Side-chain swaps in an antibody Fv against Cas2

The target is the CRISPR-associated endonuclease Cas2 from Pantoea: MALYFVSYDLVKNKDYSKIIDELKRLGARRMLESYWCLTRPTSGESKNLRDHFKQFIDNDDRLVVSEVTDWAGFNMMDNPNNL

The starting Fv, with heavy (HC) and light (LC) chains each numbered sequentially, is: VH: DVQLQESGPSLVKPSQTLSLTCSVTGDPDIDAPRSWIRKFPGNRLEYMGYVYSDDSTHYNPSLKSRISITRDTSKNQYYLDLNSVTTEDTATYYCANYALDYWGQGTLVTVSA VL: DIVLTQSPATLSVTPGNSVSLSCRASQSIGYDLHWYQQKSHESPRLLIKAAYQLESGIPSRFSGSGSGTDFTLSINSVETEDFGMYFCQQNVNLRGTFGGGTKLEIK

Here is the predicted structure of the unmutated complex.
């Protein structure tokens, strides 16, 4: 299993509900308000995940998907161990 | 716990509008998007569409000219209107969450003269 | 639209045996494939999210595999409560579709 983090930054319309609902639909967990984690069986899925999630934000919004090999958190809402 | 319940007529005549209500209880997310799905005789499921918290919708293209999904947040209710029904619209109708993780019990609607 | 084809249409099994159910997509859907169970007179129940993720409260004898176009739901040591209909579902590009279903019945 490969671990991915998803982060977004909504610029004009700060209604996050569509991307949040889509992250939930795909079984992602919310580590921070705008920072989520999920897994896929294969590495190299960052581009595919970004292309998928950008459908749920506006053209002016920002989105990053990272494949993660090491993480550490403090006081998170949830964490990758619960995936 | 989230509960969804469909209500409406069980019999509708051809060419009329099928109108159903989904009542939601126990969901702290009052703006959660909801979906409508139907199951035909013969166990075929069809995803009909959903409505977001901003009232924007997404509909199955095969239904786009006939379907309307709306909501009333003050009542925590979601509505399905399907215009110009035929006997081929006879099905069990479900409401569900966008993620399809919670479903109502379903309501059978028969379209018959 | 993306067509999901499930096979077999009906699968007869003796409790205690293991089975595999197939779902094939008409084009690649990545991991956006979800499995549901529907028993008689009940609503569908989500079993597996995103091809692999076992839903909370679902027994560990259920597992999912595959990506792209070919997906499998496996039930290890079928129990009597497992009989019923099984459906796959995808929502790539916001155009959700269901497979035709597999009926799992007692042999």
């Amino acid at each position: 299993m490969a671990l991915y983090f998803v982060s977004y930054d909504l610029v004009k319309n700060k209604d996050y509900s569509k991307i949040i609902d889509e992250l939930k639909r795909l079984g992602a967990r919310r580590m921070l308000e705008s920072y989520w984690c999920l897994t896929r069986p294969t590495s190299g899925e960052s581009k595919n995940l970004r292309d998928h999630f950008k459908q749920f934000i506006d053209n002016d919004d920002r989105l990053v998907v990272s494949e993660v090999t090491d993480w550490a958190g403090f006081n998170m809402m949830d964490n990758p161990n619960n995936l | 716990d989230v509960q969804l319940q469909e209500s409406g007529p069980s019999l509708v005549k051809p060419s009329q509008t099928l109108s159903l209500t989904c009542s939601v209880t126990g969901d702290p997310d009052i703006d959660a998007p909801r979906s409508w799905i139907r199951k035909f005789p013969g166990n075929r499921l069809e995803y009909m569409g959903y409505v977001y918290s901003d009232d924007s919708t997404h509909y199955n293209p095969s239904l786009k000219s006939r379907i309307s999904i709306t909501r009333d947040t003050s009542k925590n209710q979601y509505y399905l209107d399907l215009n110009s029904v035929t006997t081929e619209d006879t099905a069990t109708y479900y409401c569900a969450n966008y993620a399809l993780d919670y479903w109502g019990q379903g309501t059978l609607v028969t379209v018959s003269a | 639209d993306i067509v999901l084809t499930q096979s077999p249409a009906t699968l007869s099994v003796t409790p205690g045996n293991s089975v595999s159910l197939s779902c094939r997509a008409s084009q690649s859907i990545g991991y956006d494939l979800h499995w549901y169970q529907q028993k008689s007179h009940e609503s569908p129940r989500l079993l597996i999210k995103a091809a692999y993720q076992l839903e909370s409260g679902i027994p560990s004898r259920f597992s999912g595999s595959g990506s792209g176009t070919d997906f499998t739901l496996s039930i290890n040591s079928v129990e009597t409560e497992d009989f019923g209909m099984y459906f796959c579902q995808q929502n790539v590009n916001l155009r959700g579709t269901f497979g035709g279903g597999t009926k799992l019945e007692i042999k």

All structures and effects here come from comparing computed models, not from measurements.

Round 1 tries LC Q53L, at a glutamine that only grazes target Leu26, Gly27, Thr39 and Arg40. The swap is predicted to be neutral, so the starting design remains the current lead. Leucine just brushes Leu26 and Gly27, while neighboring LC Tyr52 gains contact with target Met1 and hydrogen bonding to Thr39. Position 53 is probably too peripheral for this change to matter.

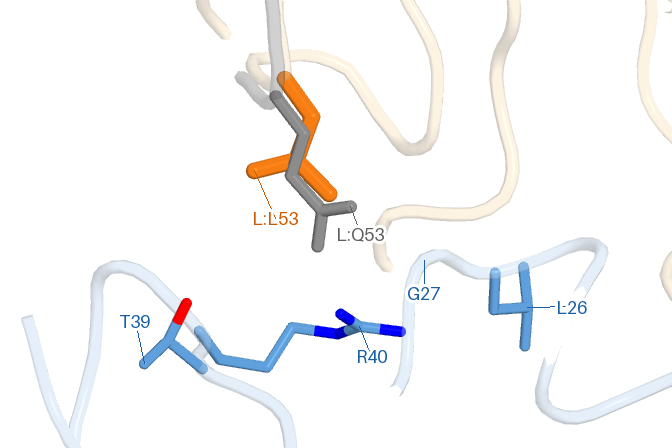
LC Q53L, with the old side chain in gray, the new one in orange, and target Leu26, Gly27, Thr39 and Arg40 in blue. Only one of the repeated predictions is pictured each time, with dashes for its possible hydrogen bonds; the description keeps to bonds found in a majority of the models.

Round 2 is HC S53G + LC Y52F. The serine lies at the fringe of target Asp15 and Ser17, and the tyrosine rests against target Pro41. Predicted affinity is essentially unchanged, and neither swap is kept. Glycine makes no steady contact, while phenylalanine lies against target Met1, Arg40 and Pro41. Both may be harmless, or their effects may cancel.

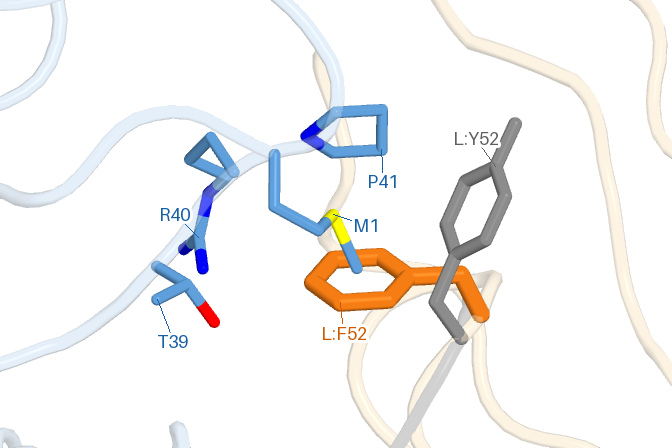
LC Y52F beside target Met1, Thr39, Arg40 and Pro41.

In round 3, LC L94K replaces a leucine that sits against target Phe56. Predicted affinity rises, and this becomes the current lead. Lysine keeps the Phe56 contact and adds a hydrogen bond to the backbone of target Gln55. Elsewhere, HC Asp29 gains a salt bridge to target Lys24, and LC Lys49 and LC Tyr52 meet target Leu26 and Met1, respectively. Lysine likely fits because its hydrocarbon stem can stand in for leucine while its amine reaches a carbonyl.

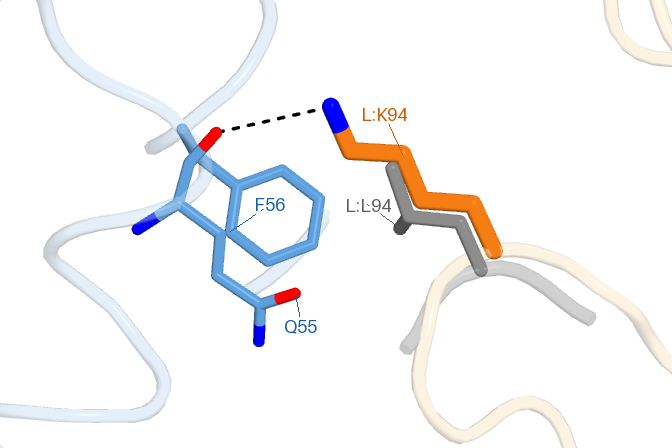
LC L94K with target Gln55 and Phe56.

Round 4 tests HC Y98D. This CDR-H3 tyrosine leans on target Asp21 and Arg25 and hydrogen bonds to Glu22, all on one helix. Predicted affinity falls sharply, and the swap is dropped. The variant has no reliably modelled binding position, so its contacts are unknown. Aspartate plausibly suffers from losing the ring and from bringing negative charge near the target's carboxylates.

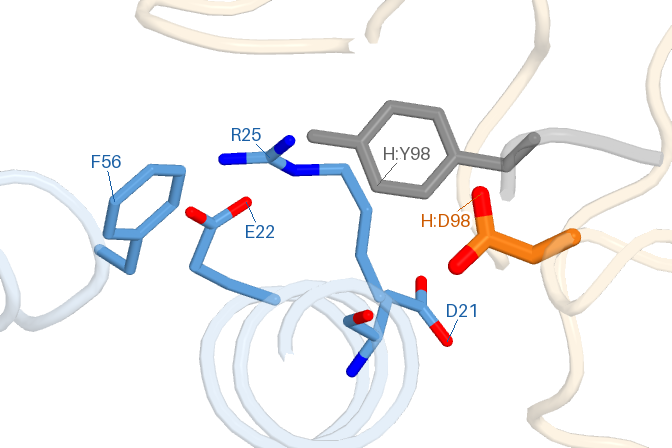
HC Y98D with target Asp21, Glu22, Arg25 and Phe56.

Round 5 combines HC Y52F + LC Y52H. HC Tyr52 lies along target Lys18. In the current lead, LC Tyr52 covers target Met1, Arg40 and Pro41 and hydrogen bonds to the Thr39 side chain and the backbone of Thr39 and Arg40. The predicted effect is negative, so the pair is discarded. HC Phe52 keeps Lys18 and reaches target Phe56, but LC His52 retains only the Met1 and Pro41 packing, and the HC Asp29 salt bridge goes. Those losses could explain the decline, though neither swap is isolated.

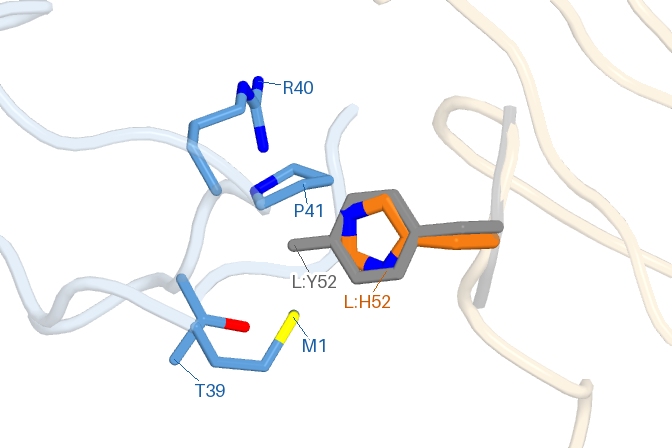
LC Y52H next to target Met1, Thr39, Arg40 and Pro41.

Round 6 brings HC D54T + HC Y98F. HC Asp54 forms a salt bridge with target Lys18 while sitting near the like-charged Asp15, and HC Tyr98 supplies the hydrogen bond to target Glu22. Together they are expected to reduce affinity greatly and are not kept. Threonine only skims target Asp15 and Ser17, and phenylalanine keeps the ring packing without the Glu22 bond. Hydrogen bonds from HC Ser56 to Lys18 and LC Lys94 to Gln55 also disappear. Any relief of charge repulsion seems outweighed by the lost polar contacts.

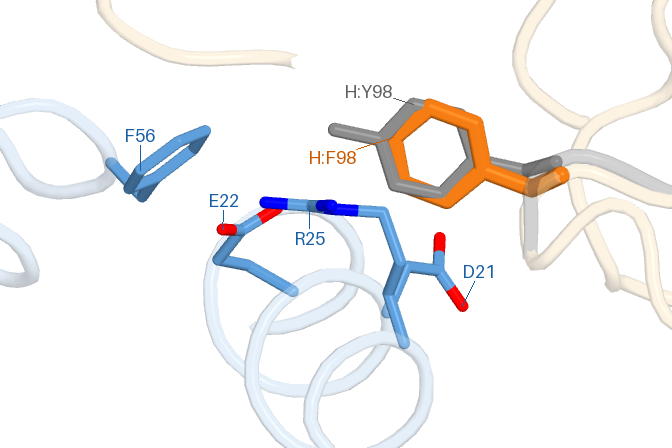
HC Y98F among target Asp21, Glu22, Arg25 and Phe56.

Round 7 makes HC Y98H alone, again replacing the ring that meets target Asp21, Glu22 and Arg25. Predicted affinity stays about level, and the current lead keeps tyrosine. Histidine settles against Asp21 and hydrogen bonds to it, while new bonds appear elsewhere to target Ser17 and the backbone of Lys24 and Gly27. The Glu22 bond therefore looks replaceable when a polar ring finds another partner.

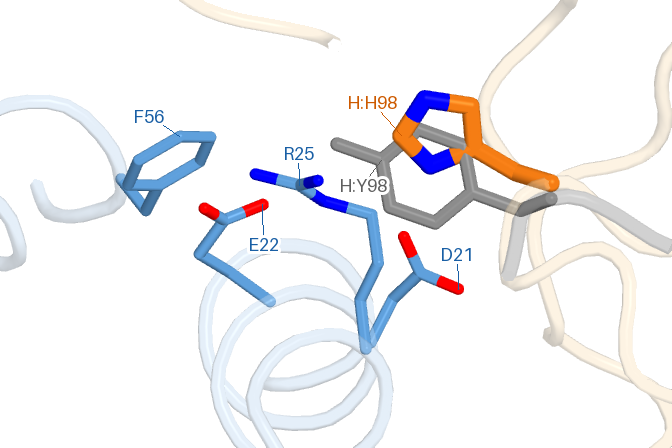
HC Y98H alongside target Asp21, Glu22, Arg25 and Phe56.

Round 8 pairs LC H34L + LC K94L. The histidine hydrogen bonds to target Arg25, and the lysine engages target Gln55 and Phe56. The pair is predicted to be strongly deleterious and is rejected. No dependable arrangement of the complex emerges. Since LC Leu94 was tolerated in the starting design, suspicion falls mainly on LC H34L, which takes a polar partner away from Arg25.

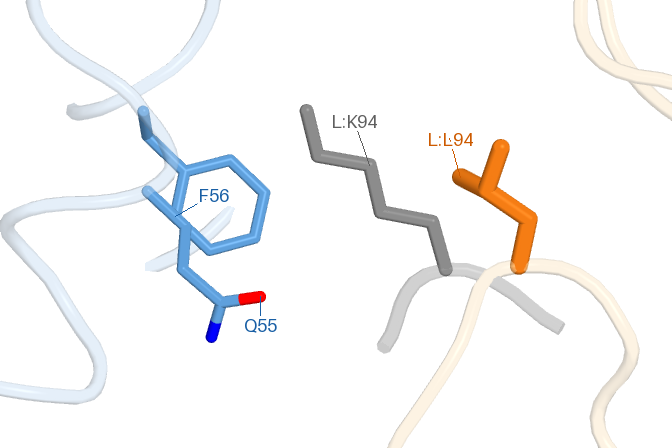
LC K94L laid onto the earlier design's pose, with target Gln55 and Phe56.

Round 9 turns to LC Y31E, at a CDR-L1 tyrosine that lies across target Arg40 and Pro41 and hydrogen bonds to Thr42. Predicted affinity is much lower, so tyrosine stays. The variant cannot be placed on the target with confidence. Glutamate could in principle pair with Arg40, but a charge is apparently no substitute for a broad ring with a hydroxyl.

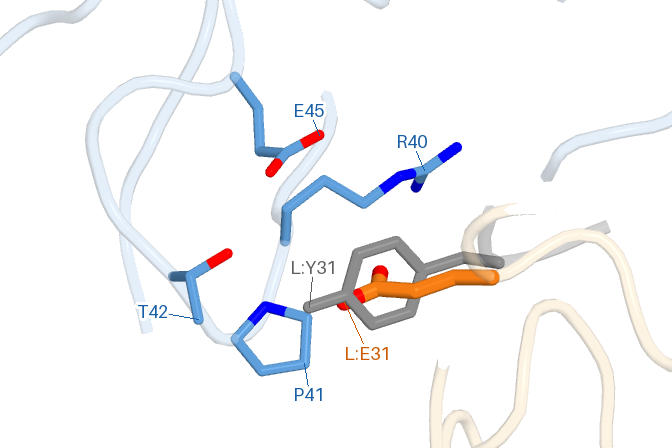
LC Y31E overlaid on the earlier design's pose, with target Arg40, Pro41, Thr42 and Glu45.

Round 10 tries LC Y31W at that same tyrosine over target Arg40, Pro41 and Thr42. Predicted affinity falls, and the swap is set aside. Tryptophan preserves the packing but not the Thr42 bond, and the HC Asp29 salt bridge is among the contacts lost elsewhere. A bigger ring seems to do only part of the tyrosine's job.

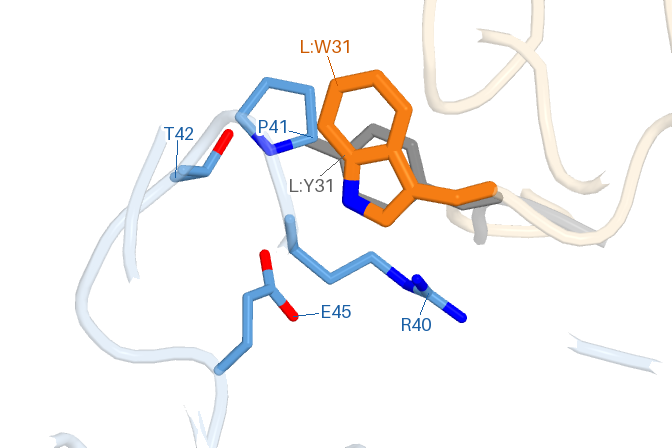
LC Y31W with target Arg40, Pro41, Thr42 and Glu45.

In round 11, LC Y31F removes just the hydroxyl that bonds to target Thr42. The predicted effect is strongly negative, and the current lead stands. There is no trustworthy model of the new contacts, but the result points to the hydroxyl as important. Tryptophan may have fared less badly because its extra surface partly makes up for the missing bond.

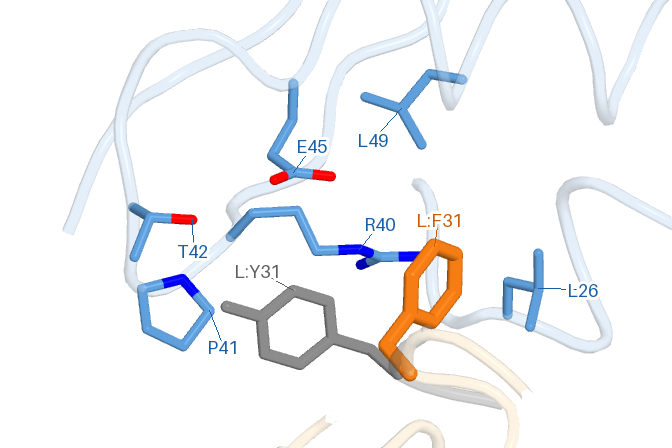
LC Y31F placed on the earlier design's pose, with target residues including Arg40, Pro41 and Thr42.

Round 12 is HC Y52V + LC K94G, changing the tyrosine against target Lys18 and the lysine at target Gln55 and Phe56. Predicted affinity falls steeply, and neither is carried forward. The modelled placement is too uncertain to read. Both swaps shorten contacting side chains, so lost packing is a reasonable guess, but the blame cannot be divided.

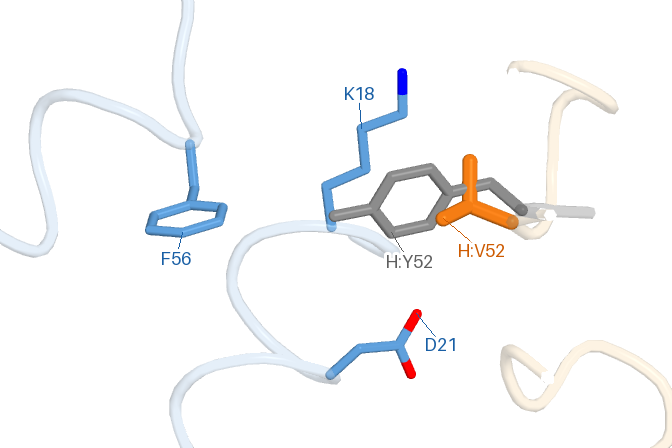
HC Y52V superimposed on the earlier design's pose, with target Lys18, Asp21 and Phe56.

Round 13 tests HC P33A, at a CDR-H1 proline resting on target Asp21. The swap is expected to enhance affinity and joins LC L94K in the current lead. The alanine backbone now hydrogen bonds to Asp21, while HC Ser53 bonds to target Ser17 and LC Lys49 to the backbone of target Lys24. Proline has no backbone NH, so the likely benefit is a donor made available beside the carboxylate.

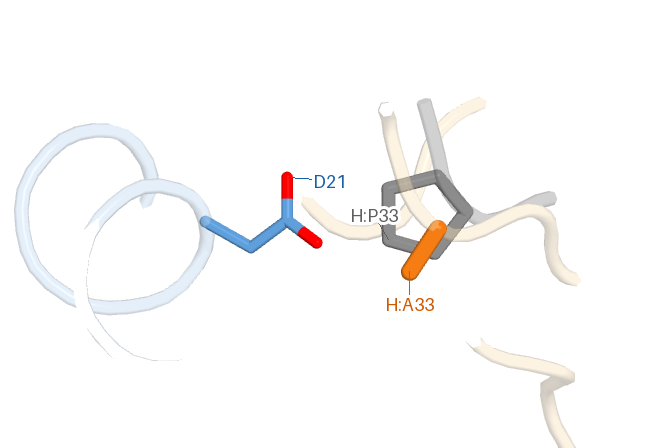
HC P33A beside target Asp21.

Round 14 combines HC Y52F + LC Y52M. The HC tyrosine contacts target Lys18, and the LC tyrosine spans target Met1 and Thr39 to Pro41. Predicted affinity is far lower, and both tyrosines stay. Methionine holds only Pro41, and LC Tyr31 loses target Arg40. HC Phe52 touches Lys18 and Asp21, and hydrogen bonding to Asp21 shifts from HC Ala33 to HC Ser53. Losing the ring at LC 52 may be costly, although HC Y52F, shared with round 5, could contribute.

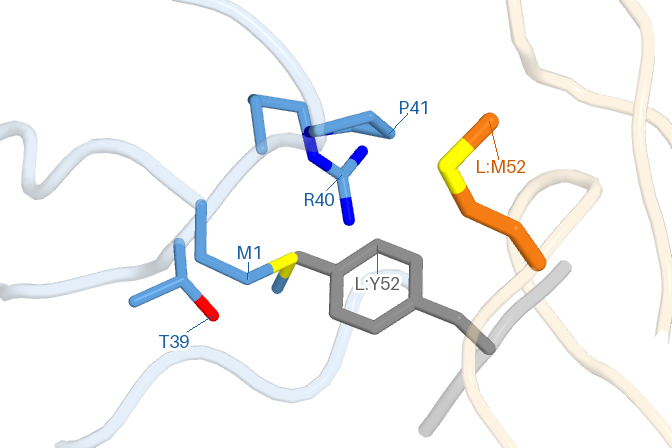
LC Y52M with target Met1, Thr39, Arg40 and Pro41.

In round 15, HC Y98W enlarges the ring that meets target Asp21, Glu22 and Arg25. It is predicted to be deleterious and is left out. Tryptophan keeps the packing and the Glu22 hydrogen bond and even reaches target Phe56, so the contacts do not explain the result. Its bulk may be harder to accommodate.

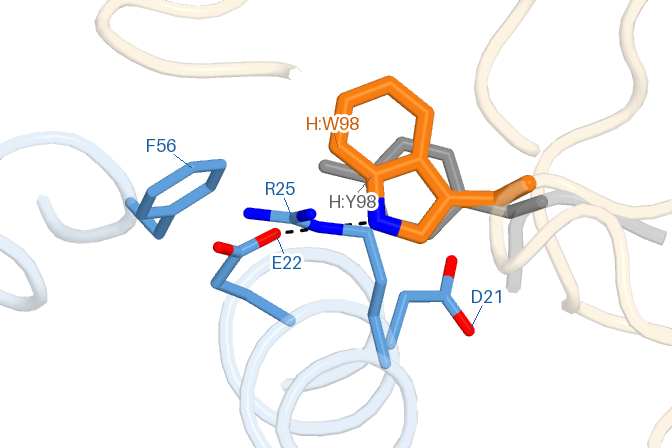
HC Y98W near target Asp21, Glu22, Arg25 and Phe56.

Round 16 pairs LC Y52F + LC N91H. The tyrosine covers target Met1, Arg40 and Pro41 and hydrogen bonds to Thr39 and Arg40, while the asparagine touches target Arg25. Predicted affinity is higher, and both swaps enter the current lead. Phenylalanine gives up the hydrogen bonds but nestles against Met1, Thr39, Arg40 and Pro41, and histidine stays on Arg25. LC Gln53 now meets target Gly27 and bonds to its backbone. A histidine ring may stack well with arginine, and LC Y52F was part of a neutral pair in round 2, but neither swap was tested alone.

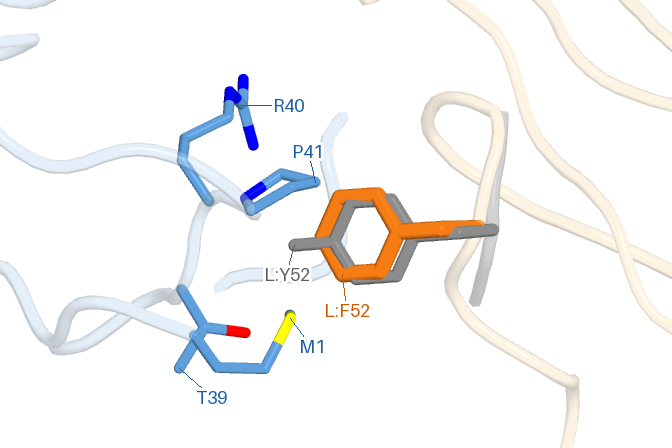
LC Y52F against target Met1, Thr39, Arg40 and Pro41.

Round 17 tries HC Y52D, at the tyrosine lying along target Lys18. The swap is expected to reduce affinity and is not adopted. Aspartate still touches Lys18 but sits near the like-charged target Asp21. The HC Asp29 salt bridge and the hydrogen bonds from HC Ser53 and HC Ser56 are lost, suggesting that repulsion unsettles the surrounding contacts.

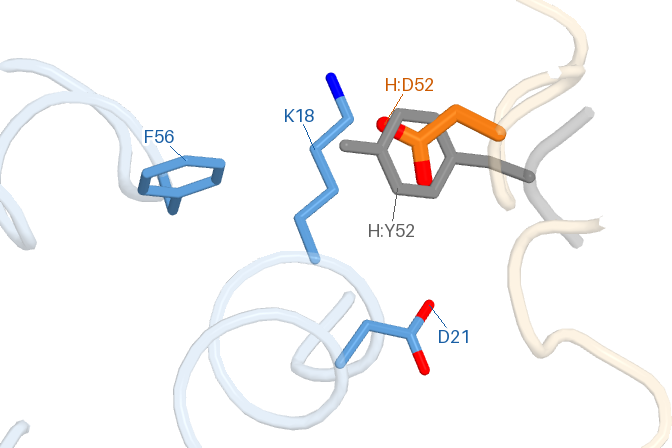
HC Y52D with target Lys18, Asp21 and Phe56.

The best design overall carries HC P33A + LC Y52F + LC N91H + LC L94K, with a confidently modelled interface and a predicted affinity far higher than at the start: VH: DVQLQESGPSLVKPSQTLSLTCSVTGDPDIDAARSWIRKFPGNRLEYMGYVYSDDSTHYNPSLKSRISITRDTSKNQYYLDLNSVTTEDTATYYCANYALDYWGQGTLVTVSA VL: DIVLTQSPATLSVTPGNSVSLSCRASQSIGYDLHWYQQKSHESPRLLIKAAFQLESGIPSRFSGSGSGTDFTLSINSVETEDFGMYFCQQHVNKRGTFGGGTKLEIK

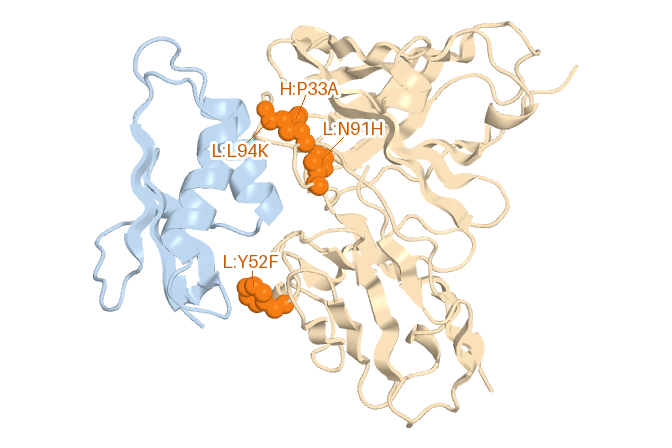
The whole final complex, with the target in pale blue, the binder in pale orange and side chains that differ from the start as orange spheres.

The predictions favor a binder that meets the charged target helix around Lys18, Asp21, Glu22 and Arg25 with rings and well-placed polar groups. That means tyrosine or histidine at HC 98, a free backbone NH at HC 33 for Asp21, and HC Tyr52, HC Asp54 and HC Ser56 around Lys18. Arg25 is held by a salt bridge from LC Asp32, a hydrogen bond from LC His34 and packing from LC His91, though their separate contributions are untested.

On the target's Thr39 to Thr42 stretch, the predictions favor tyrosine specifically at LC 31, and tyrosine or phenylalanine at LC 52. At target Gln55 and Phe56, they prefer a long side chain with a donor tip, as LC Lys94 provides. They argue against acidic residues at HC 52, HC 98 or LC 31, even with a target lysine or arginine close by, and against tryptophan at the latter two. Removing the polar partners of target Lys18, Arg25 or Thr42 also goes with lower predicted affinity.